Interviewer: A lysine on a target helix sits among several side chains of our nanobody's CDR3 loop. The target is a DprA winged helix domain-containing protein from unclassified Candidatus Omnitrophota.

Its sequence is: MFTDVHKVAGEIVDLLKARAGPVSIKEVNGCTAASMGVINMSIGMLVREDLIIIELKDGENFIVLTHCETSSMM

The starting nanobody is: QVQLQESGGGLVQAGGSLRLSCAASGNTFGISISGWYRQAPGKEREFVAGINSGGTTFYADSVKGRFTISRDNAKNTVYLQMNSLKPEDTAVYYCAVIKDPPRNPYEYTTYWGQGTQVTVSS

Predicted starting complex, target first:
């Protein structure tokens, strides 16, 4: 159970990096096979570690990385 | 620096298939995520599919069930198999990779390819 929480937390961070912007919690649920309980624990761990924040927009919860992306165009 | 070269784009009829390739060269150490994005004229670039170092895949809802991302680590190449193509899939497709620095995975850098055109005719 807790091993799954760490694995899913890493996947959530990877998704946020790939999307380069806010992602709804509903979309997170659609991108992982984990239960909503595991997803919520993973989000809680990431918030506790100051790695993401939760933003309410138009009645829906979004998650966002606390650090900015650094991109390089070649 | 990482250099990315997409290939495999072209013109295809609706319902058809294409396979895109993205070959990475240069400093390929530390790639944590490889992905595909697309941009149609007049629209913002959008995420299509990604694969992390552990093999976990991510898809935009609009392509789930039709597109498959895969990776060949020996060739430093990422693929996008696109099936059941629709006219709305018409876009320039960009390959991208994300590198995490060794000590600080939250200050990542994204490298982009030059893009390959996919045109789906009805």
């Amino acid at each position: 159970m807790f091993t799954d929480v760490h694995k899913v937390a890493g996947e959530i961070v990877d998704l946020l990096k790939a999307r380069a912007g806010p992602v709804s919690i509903k979309e997170v649920n659609g991108c992982t096979a984990a239960s909503m309980g595991v997803i919520n624990m993973s989000i809680g761990m990431l918030v506790r570690e100051d790695l993401i924040i939760i933003e309410l927009k138009d009645g829906e919860n979004f998650i966002v990385l606390t650090h900015c992306e650094t991109s390089s165009m070649m | 620096q990482v250099q990315l070269q997409e290939s495999g784009g072209g013109l295809v009829q609706a319902g058809g298939s294409l396979r895109l390739s993205c070959a990475a060269s240069g400093n390929t150490f530390g790639i944590s995520i490889s992905g595909w994005y697309r941009q149609a004229p007049g629209k913002e670039r959008e995420f299509v599919a990604g694969i992390n170092s552990g093999g976990t895949t991510f898809y935009a809802d609009s392509v789930k069930g039709r597109f498959t991302i895969s990776r060949d680590n020996a060739k430093n190449t990422v693929y996008l198999q696109m099936n059941s193509l629709k006219p709305e899939d018409t876009a320039v497709y960009y390959c991208a990779v994300i590198k995490d620095p060794p000590r600080n995975p939250y200050e990542y850098t994204t490298y982009w390819g030059q893009g390959t055109q996919v045109t789906v005719s009805s």

How do they meet?

Designer: Every structure and change in binding here is a computational prediction, with no experimental observation behind it. Numbering runs sequentially along each chain, without an antibody scheme.

That lysine, K17, forms a salt bridge with binder D100 and touches binder I33, I98 and Y108. On the same helix, target D14 and E11 hydrogen-bond to N52 and T56 of CDR2, while A18 meets framework Y37 and F47. The end of CDR3 runs alongside the target strand around T70.

Interviewer: The first mutant has two CDR3 substitutions, Y to F at position 106 and Y to L at position 108. What happens?

Designer: Predicted affinity decreases, so the starting design stays. F106 keeps target L51 and exchanges H67 for L65 and C68. L108 still touches target K17 but loses L65, E69 and the backbone hydrogen bond to T70. That lost strand contact may be the cost, though the two substitutions aren't separated.

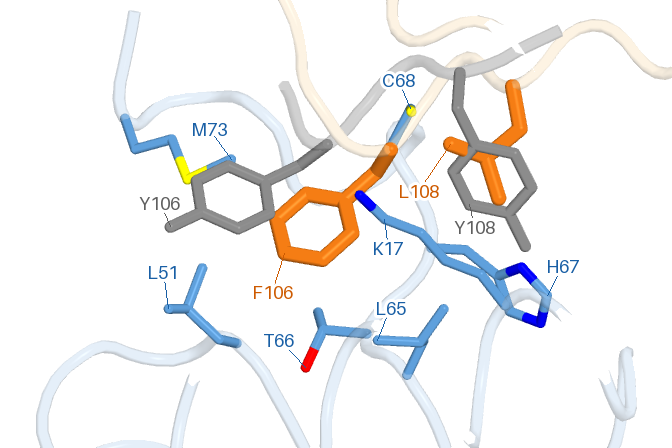
Y to F at position 106 and Y to L at position 108, old side chains gray and new orange, with target residues including K17, L51 and L65 in blue. The close-ups each come from a single predicted structure, whose polar contacts are dashed; the text follows the consensus of the predictions, so the two can differ.

Interviewer: What about I to V at position 33, in CDR1, with E to R at position 107, in CDR3?

Designer: The pair is computed to be favorable and becomes the best design so far. The smaller V33 keeps target D14 and lets go of K17. Binder E107 has no stable partner, whereas R107 forms a salt bridge with target E69. Replacing a negative charge with a positive one near a glutamate plausibly helps, but either substitution could contribute.

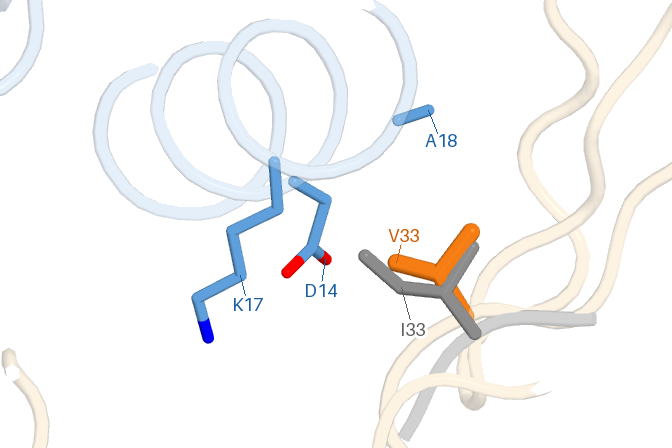
I to V at position 33, beside target D14, K17 and A18.

Interviewer: And V to A at position 33?

Designer: That brings a large predicted loss, and V33 stays. Valine rests against target D14, but with alanine the nanobody cannot be placed reliably. A lone methyl group may be too small to fill the space, though there are no new contacts to check that against.

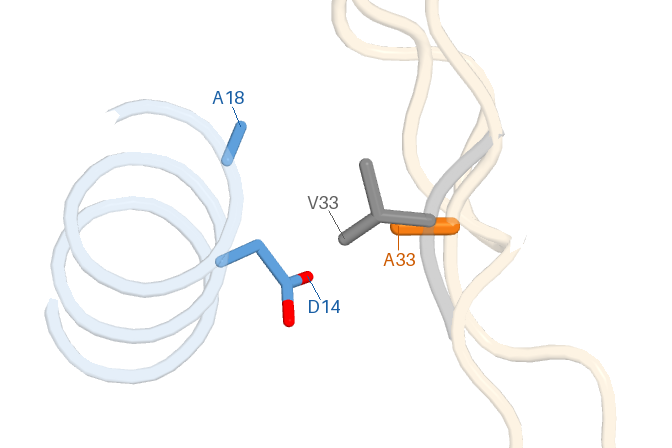
V to A at position 33, laid onto the earlier design's pose, with target D14 and A18.

Interviewer: How does Y to R at position 106 fare with Y to L at position 108?

Designer: It is predicted to be tolerated, with no real change, and isn't carried forward. R106 trades target L51 and H67 for a salt bridge to D50 and a backbone bond to E69. L108 loses target L65 but pairs its backbone with E69 and S71, and binder T109 and T110 also gain bonds to S71. New polar contacts may offset the lost aromatic packing.

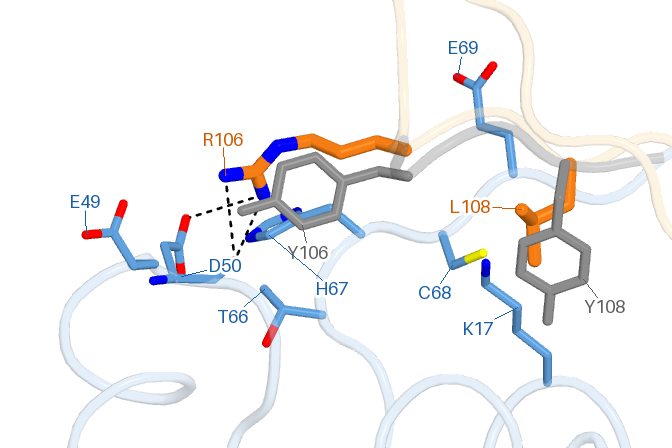
Y to R at position 106 and Y to L at position 108, near target K17, D50 and E69.

Interviewer: Take F to I at position 58, in CDR2, with I to F at position 98, in CDR3.

Designer: The modelled interface deteriorates, so neither is kept. I58 retains target L15 and C31 but no longer reaches D14, and nearby binder T56 loses its hold on target E11. F98 touches target K17 just as isoleucine does. New hydrogen bonds from binder S32 and P105 to K17 apparently don't make up the difference.

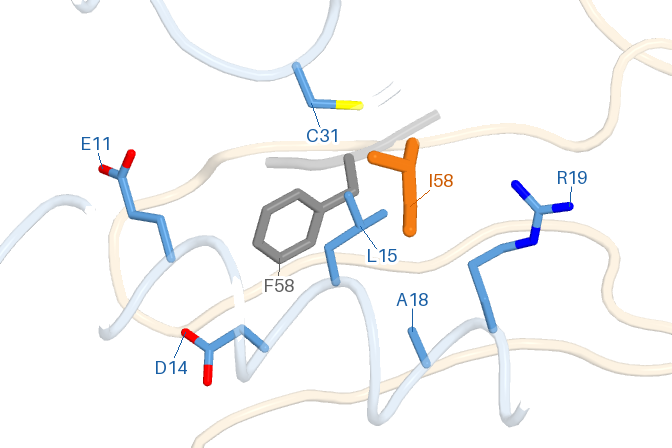
F to I at position 58, with target E11, D14, L15 and C31.

Interviewer: What does G to N at position 30, in CDR1, do?

Designer: Predicted affinity increases, making this the best design so far. The contacts don't explain it: neither residue steadily touches the target, and binder F58 even loses target C31. Asparagine is less flexible than glycine and might steady the loop, but that is conjecture.

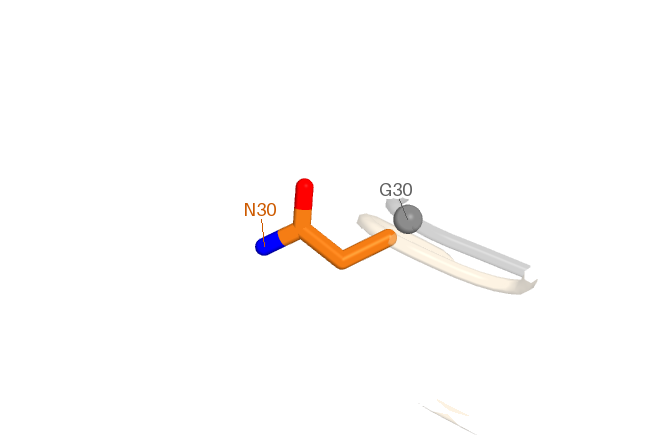
G to N at position 30, with no target residue close enough to draw.

Interviewer: Back in CDR3, what about D to V at position 100 with Y to H at position 106?

Designer: This mutant is computed to be unfavorable and is dropped. V100 still touches target K17 but has no charge for the salt bridge. H106 contacts target L51 and H67, without the backbone bond to C68 that Y106 now makes. Leaving the lysine without its acidic partner is a likely cost, although histidine may share the blame.

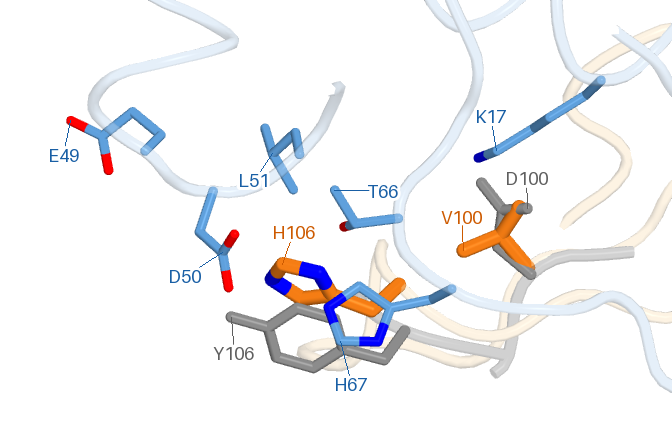
D to V at position 100 and Y to H at position 106, with target K17, L51 and H67.

Interviewer: Suppose V to I at position 33 comes with P to S at position 101, in CDR3.

Designer: Predicted affinity is essentially unchanged, and the best design so far stands. I33 reaches target K17 and A18 in addition to D14. Neither proline nor serine at 101 has a lasting contact with the target.

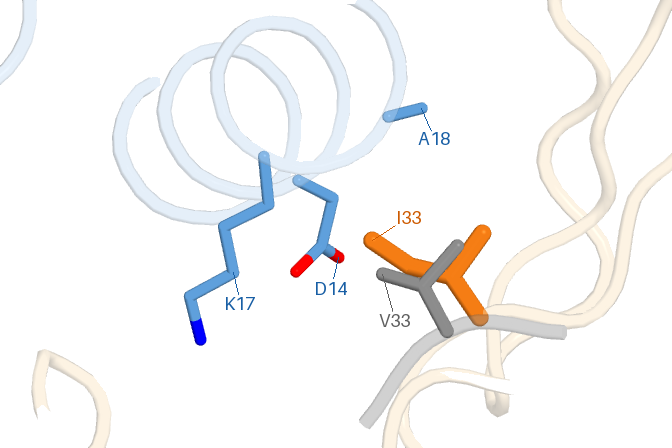
V to I at position 33, with target D14, K17 and A18.

Interviewer: And V to I at position 33 alone?

Designer: Alone, it is predicted to be damaging, so valine stays. Isoleucine adds target K17 to the D14 contact, which shows that touching more needn't mean fitting better. Given the alanine result, I infer a narrow size preference here. The comparison also suggests that S101 offsets the cost of isoleucine in the previous mutant.

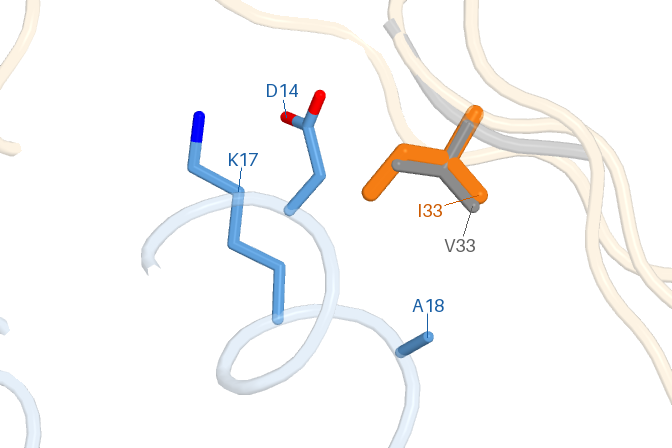
V to I at position 33, next to target D14, K17 and A18.

Interviewer: What comes of Y to V at position 59, in CDR2, with T to E at position 110, in CDR3?

Designer: The modelled interface deteriorates sharply, and both are discarded. T110 hydrogen-bonds to target E69, whereas E110 pairs its backbone with S71 and M73. Binder Y108 loses target L65, E69 and T70, although binder R107 regains a salt bridge to E69 that the best design so far lacks. A glutamate near E69 may be repelled, shifting the strand pairing. Position 59 has no steady target contact either way, but losing its ring could affect the nanobody's own fold.

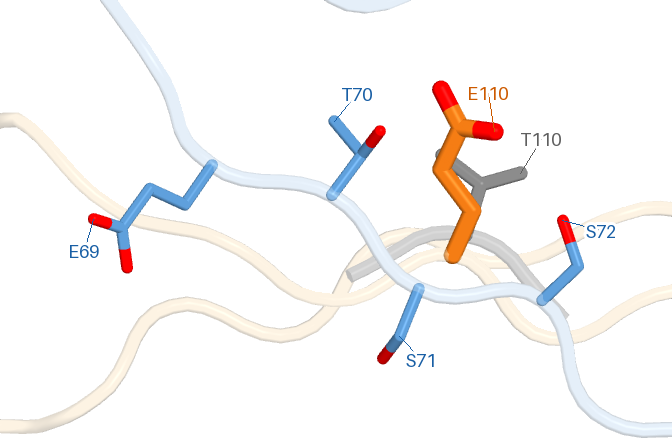
T to E at position 110, along target E69, T70, S71 and S72.

Interviewer: Consider Y to Q at position 108 with Y to T at position 111, both in CDR3.

Designer: They give a predicted loss and aren't kept. Q108 holds only target K17, giving up L65, E69 and the hydrogen bonds to T70. T111 loses the tyrosine's faint contact with target S72, and binder T110 loses its bond to E69. The rings may help seat this stretch against the target strand.

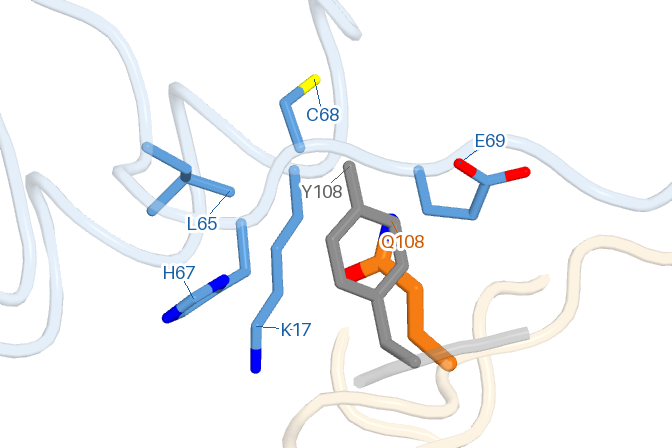
Y to Q at position 108, with target K17, L65 and E69.

Interviewer: What about just Y to P at position 111?

Designer: Predicted affinity decreases, so Y111 remains. The tyrosine only grazes target S72 and proline has no stable contact, but the effect spreads: binder Y108 loses target E69 and its backbone bond to T70, and binder T110 loses E69 too. Proline restricts the backbone and lacks an amide hydrogen, so it probably disturbs the neighboring strand pairing.

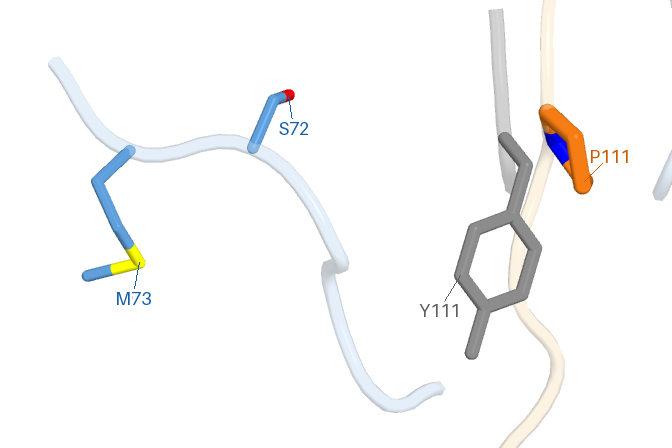
Y to P at position 111, beside target S72 and M73.

Interviewer: And D to G at position 100 with T to E at position 110?

Designer: That is computed to be strongly unfavorable and goes no further. It removes the side chains at the salt bridge to target K17 and the hydrogen bond to target E69, and no trustworthy bound arrangement emerges. Both mutants containing E110 fare very badly, but neither isolates it.

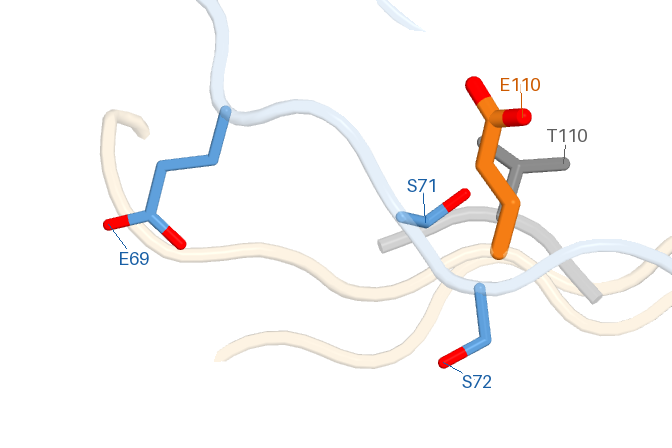
T to E at position 110, with target E69, S71 and S72.

Interviewer: How about P to S at position 101 with Y to F at position 106?

Designer: The modelled interface improves, and this becomes the best design so far. F106 leaves target H67 and C68 for the hydrophobic V13, L51 and L65, and its backbone bonds to E69. Losing the hydroxyl plausibly suits that nonpolar patch. Binder R107 recovers its salt bridge to target E69 and binder P105 its bond to K17, while binder Y37 and Y108 shed some packing.

S101 has no steady contact, yet its apparent benefit alongside I33 means it may contribute. F106 also appears in the unfavorable first mutant, so its value may depend on its neighbors.

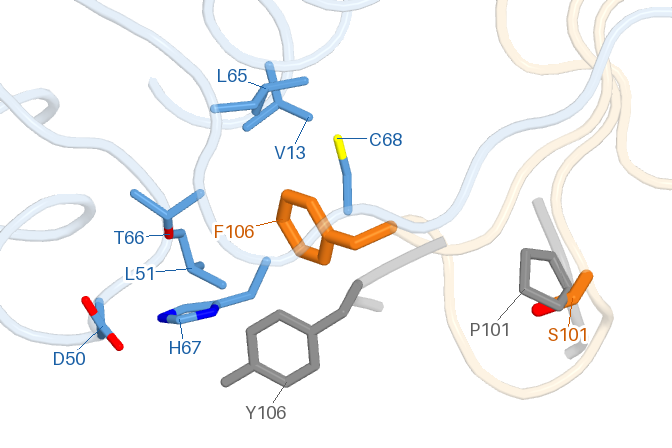
P to S at position 101 and Y to F at position 106, with target V13, L51 and L65.

Interviewer: What follows from T to Y at position 109, in CDR3?

Designer: A predicted loss, so threonine stays. T109 hydrogen-bonds to target S71 and touches M73, while Y109 merely leans on S71. Binder F106 also loses target V13 and L65, and binder P105 its bond to K17. The bulky ring seems to displace the loop.

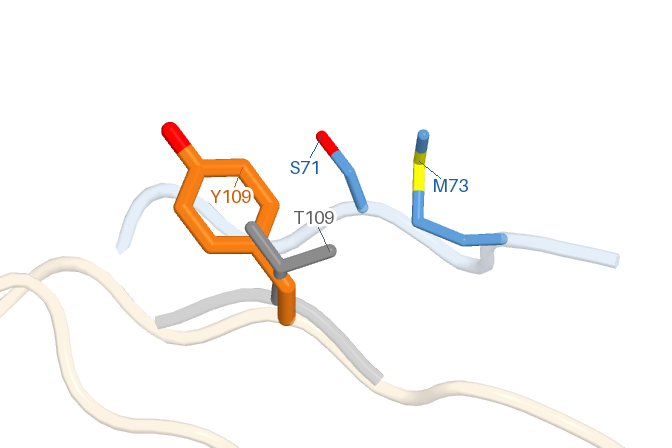
T to Y at position 109, with target S71 and M73.

Interviewer: In CDR1, what about S to Y at position 32 with V to Y at position 33?

Designer: Predicted affinity decreases steeply, and neither is adopted. S32 lightly brushes target D14 and K17, and V33 sits against D14. With two tyrosines, the complex has no dependable model. Crowding against the helix is my inference.

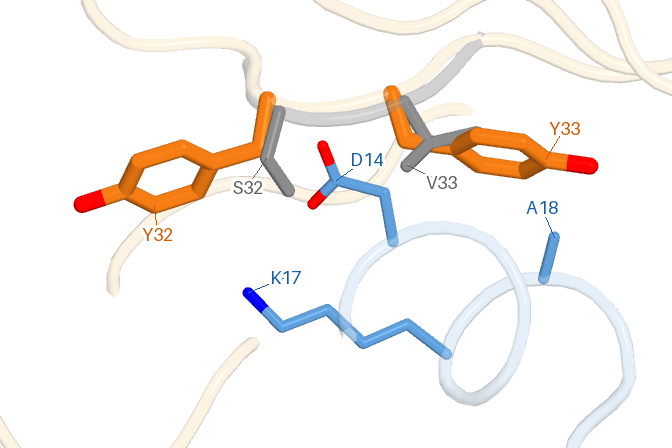
S to Y at position 32 and V to Y at position 33, laid onto the earlier design's pose, with target D14, K17 and A18.

Interviewer: And V to I at position 33 with N to S at position 52, in CDR2?

Designer: The combination is predicted to be damaging and is set aside. I33 again adds target K17 and A18, while the shorter S52 touches target D14 without asparagine's hydrogen bond. Isoleucine alone is unfavorable in an earlier design, so the cost of that missing bond is uncertain.

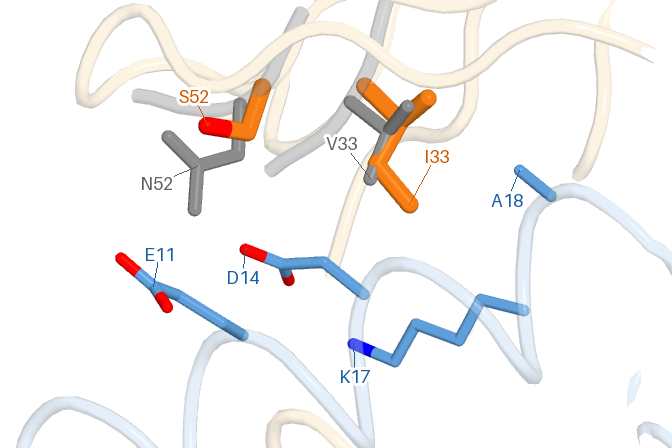
V to I at position 33 and N to S at position 52, with target E11, D14, K17 and A18.

Interviewer: What does S to Y at position 32 do by itself?

Designer: It causes a large predicted loss, and S32 stays. In place of serine's glancing contact with target D14 and K17, there is no reliable placement at all. This tyrosine is enough without one at 33, perhaps because there is little room beside the helix.

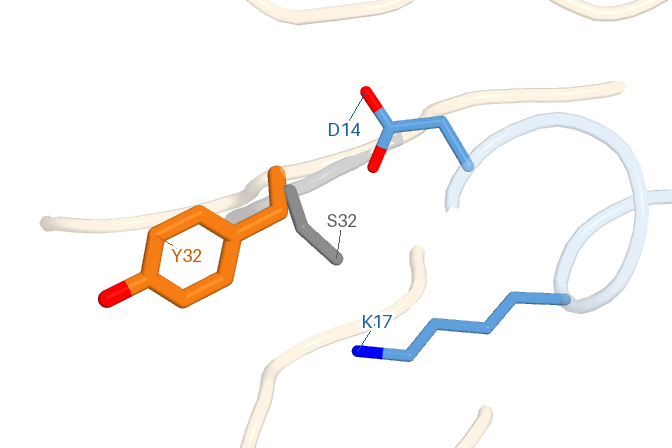
S to Y at position 32, near target D14 and K17.

Interviewer: Which design is best overall?

Designer: The one carrying G to N at position 30, I to V at position 33, P to S at position 101, Y to F at position 106 and E to R at position 107. It shows a large predicted gain over the start, with moderate confidence in the modelled interface.

Its sequence is: QVQLQESGGGLVQAGGSLRLSCAASGNTFNISVSGWYRQAPGKEREFVAGINSGGTTFYADSVKGRFTISRDNAKNTVYLQMNSLKPEDTAVYYCAVIKDSPRNPFRYTTYWGQGTQVTVSS

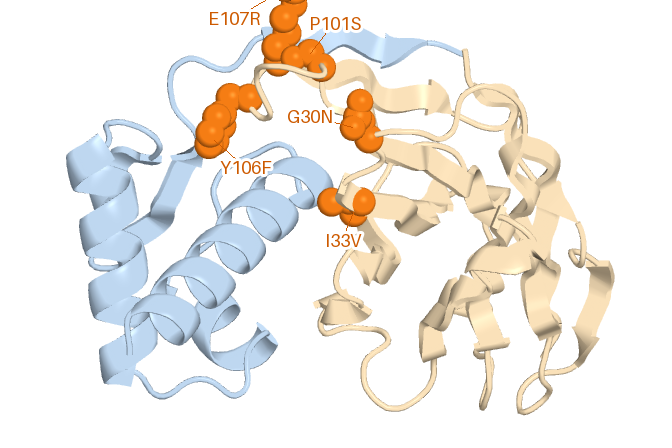
The whole final complex, target pale blue and binder pale orange, with side chains that differ from the start as orange spheres.

Interviewer: So what does this target want from a binder?

Designer: On the helix, the predictions favor surrounding target K17 with an acidic D100 and packing from I98 and Y108. They favor polar N52 and T56 for target D14 and E11, aromatic F58 over D14 and L15, and a valine at binder position 33.

Further along, they favor hydrophobic F106 against target V13, L51 and L65, positive R107 near E69, and a CDR3 backbone that pairs with the target strand from E69 to M73, with threonines at 109 and 110. Binder N30 and probably S101 help without steady contact. Several of these preferences rest on paired substitutions and are less certain.

In the binder, the predictions argue against tyrosine at 32 or 109, alanine or isoleucine at 33, proline at 111 and, more tentatively, glutamate at 110 or losing the acid at 100.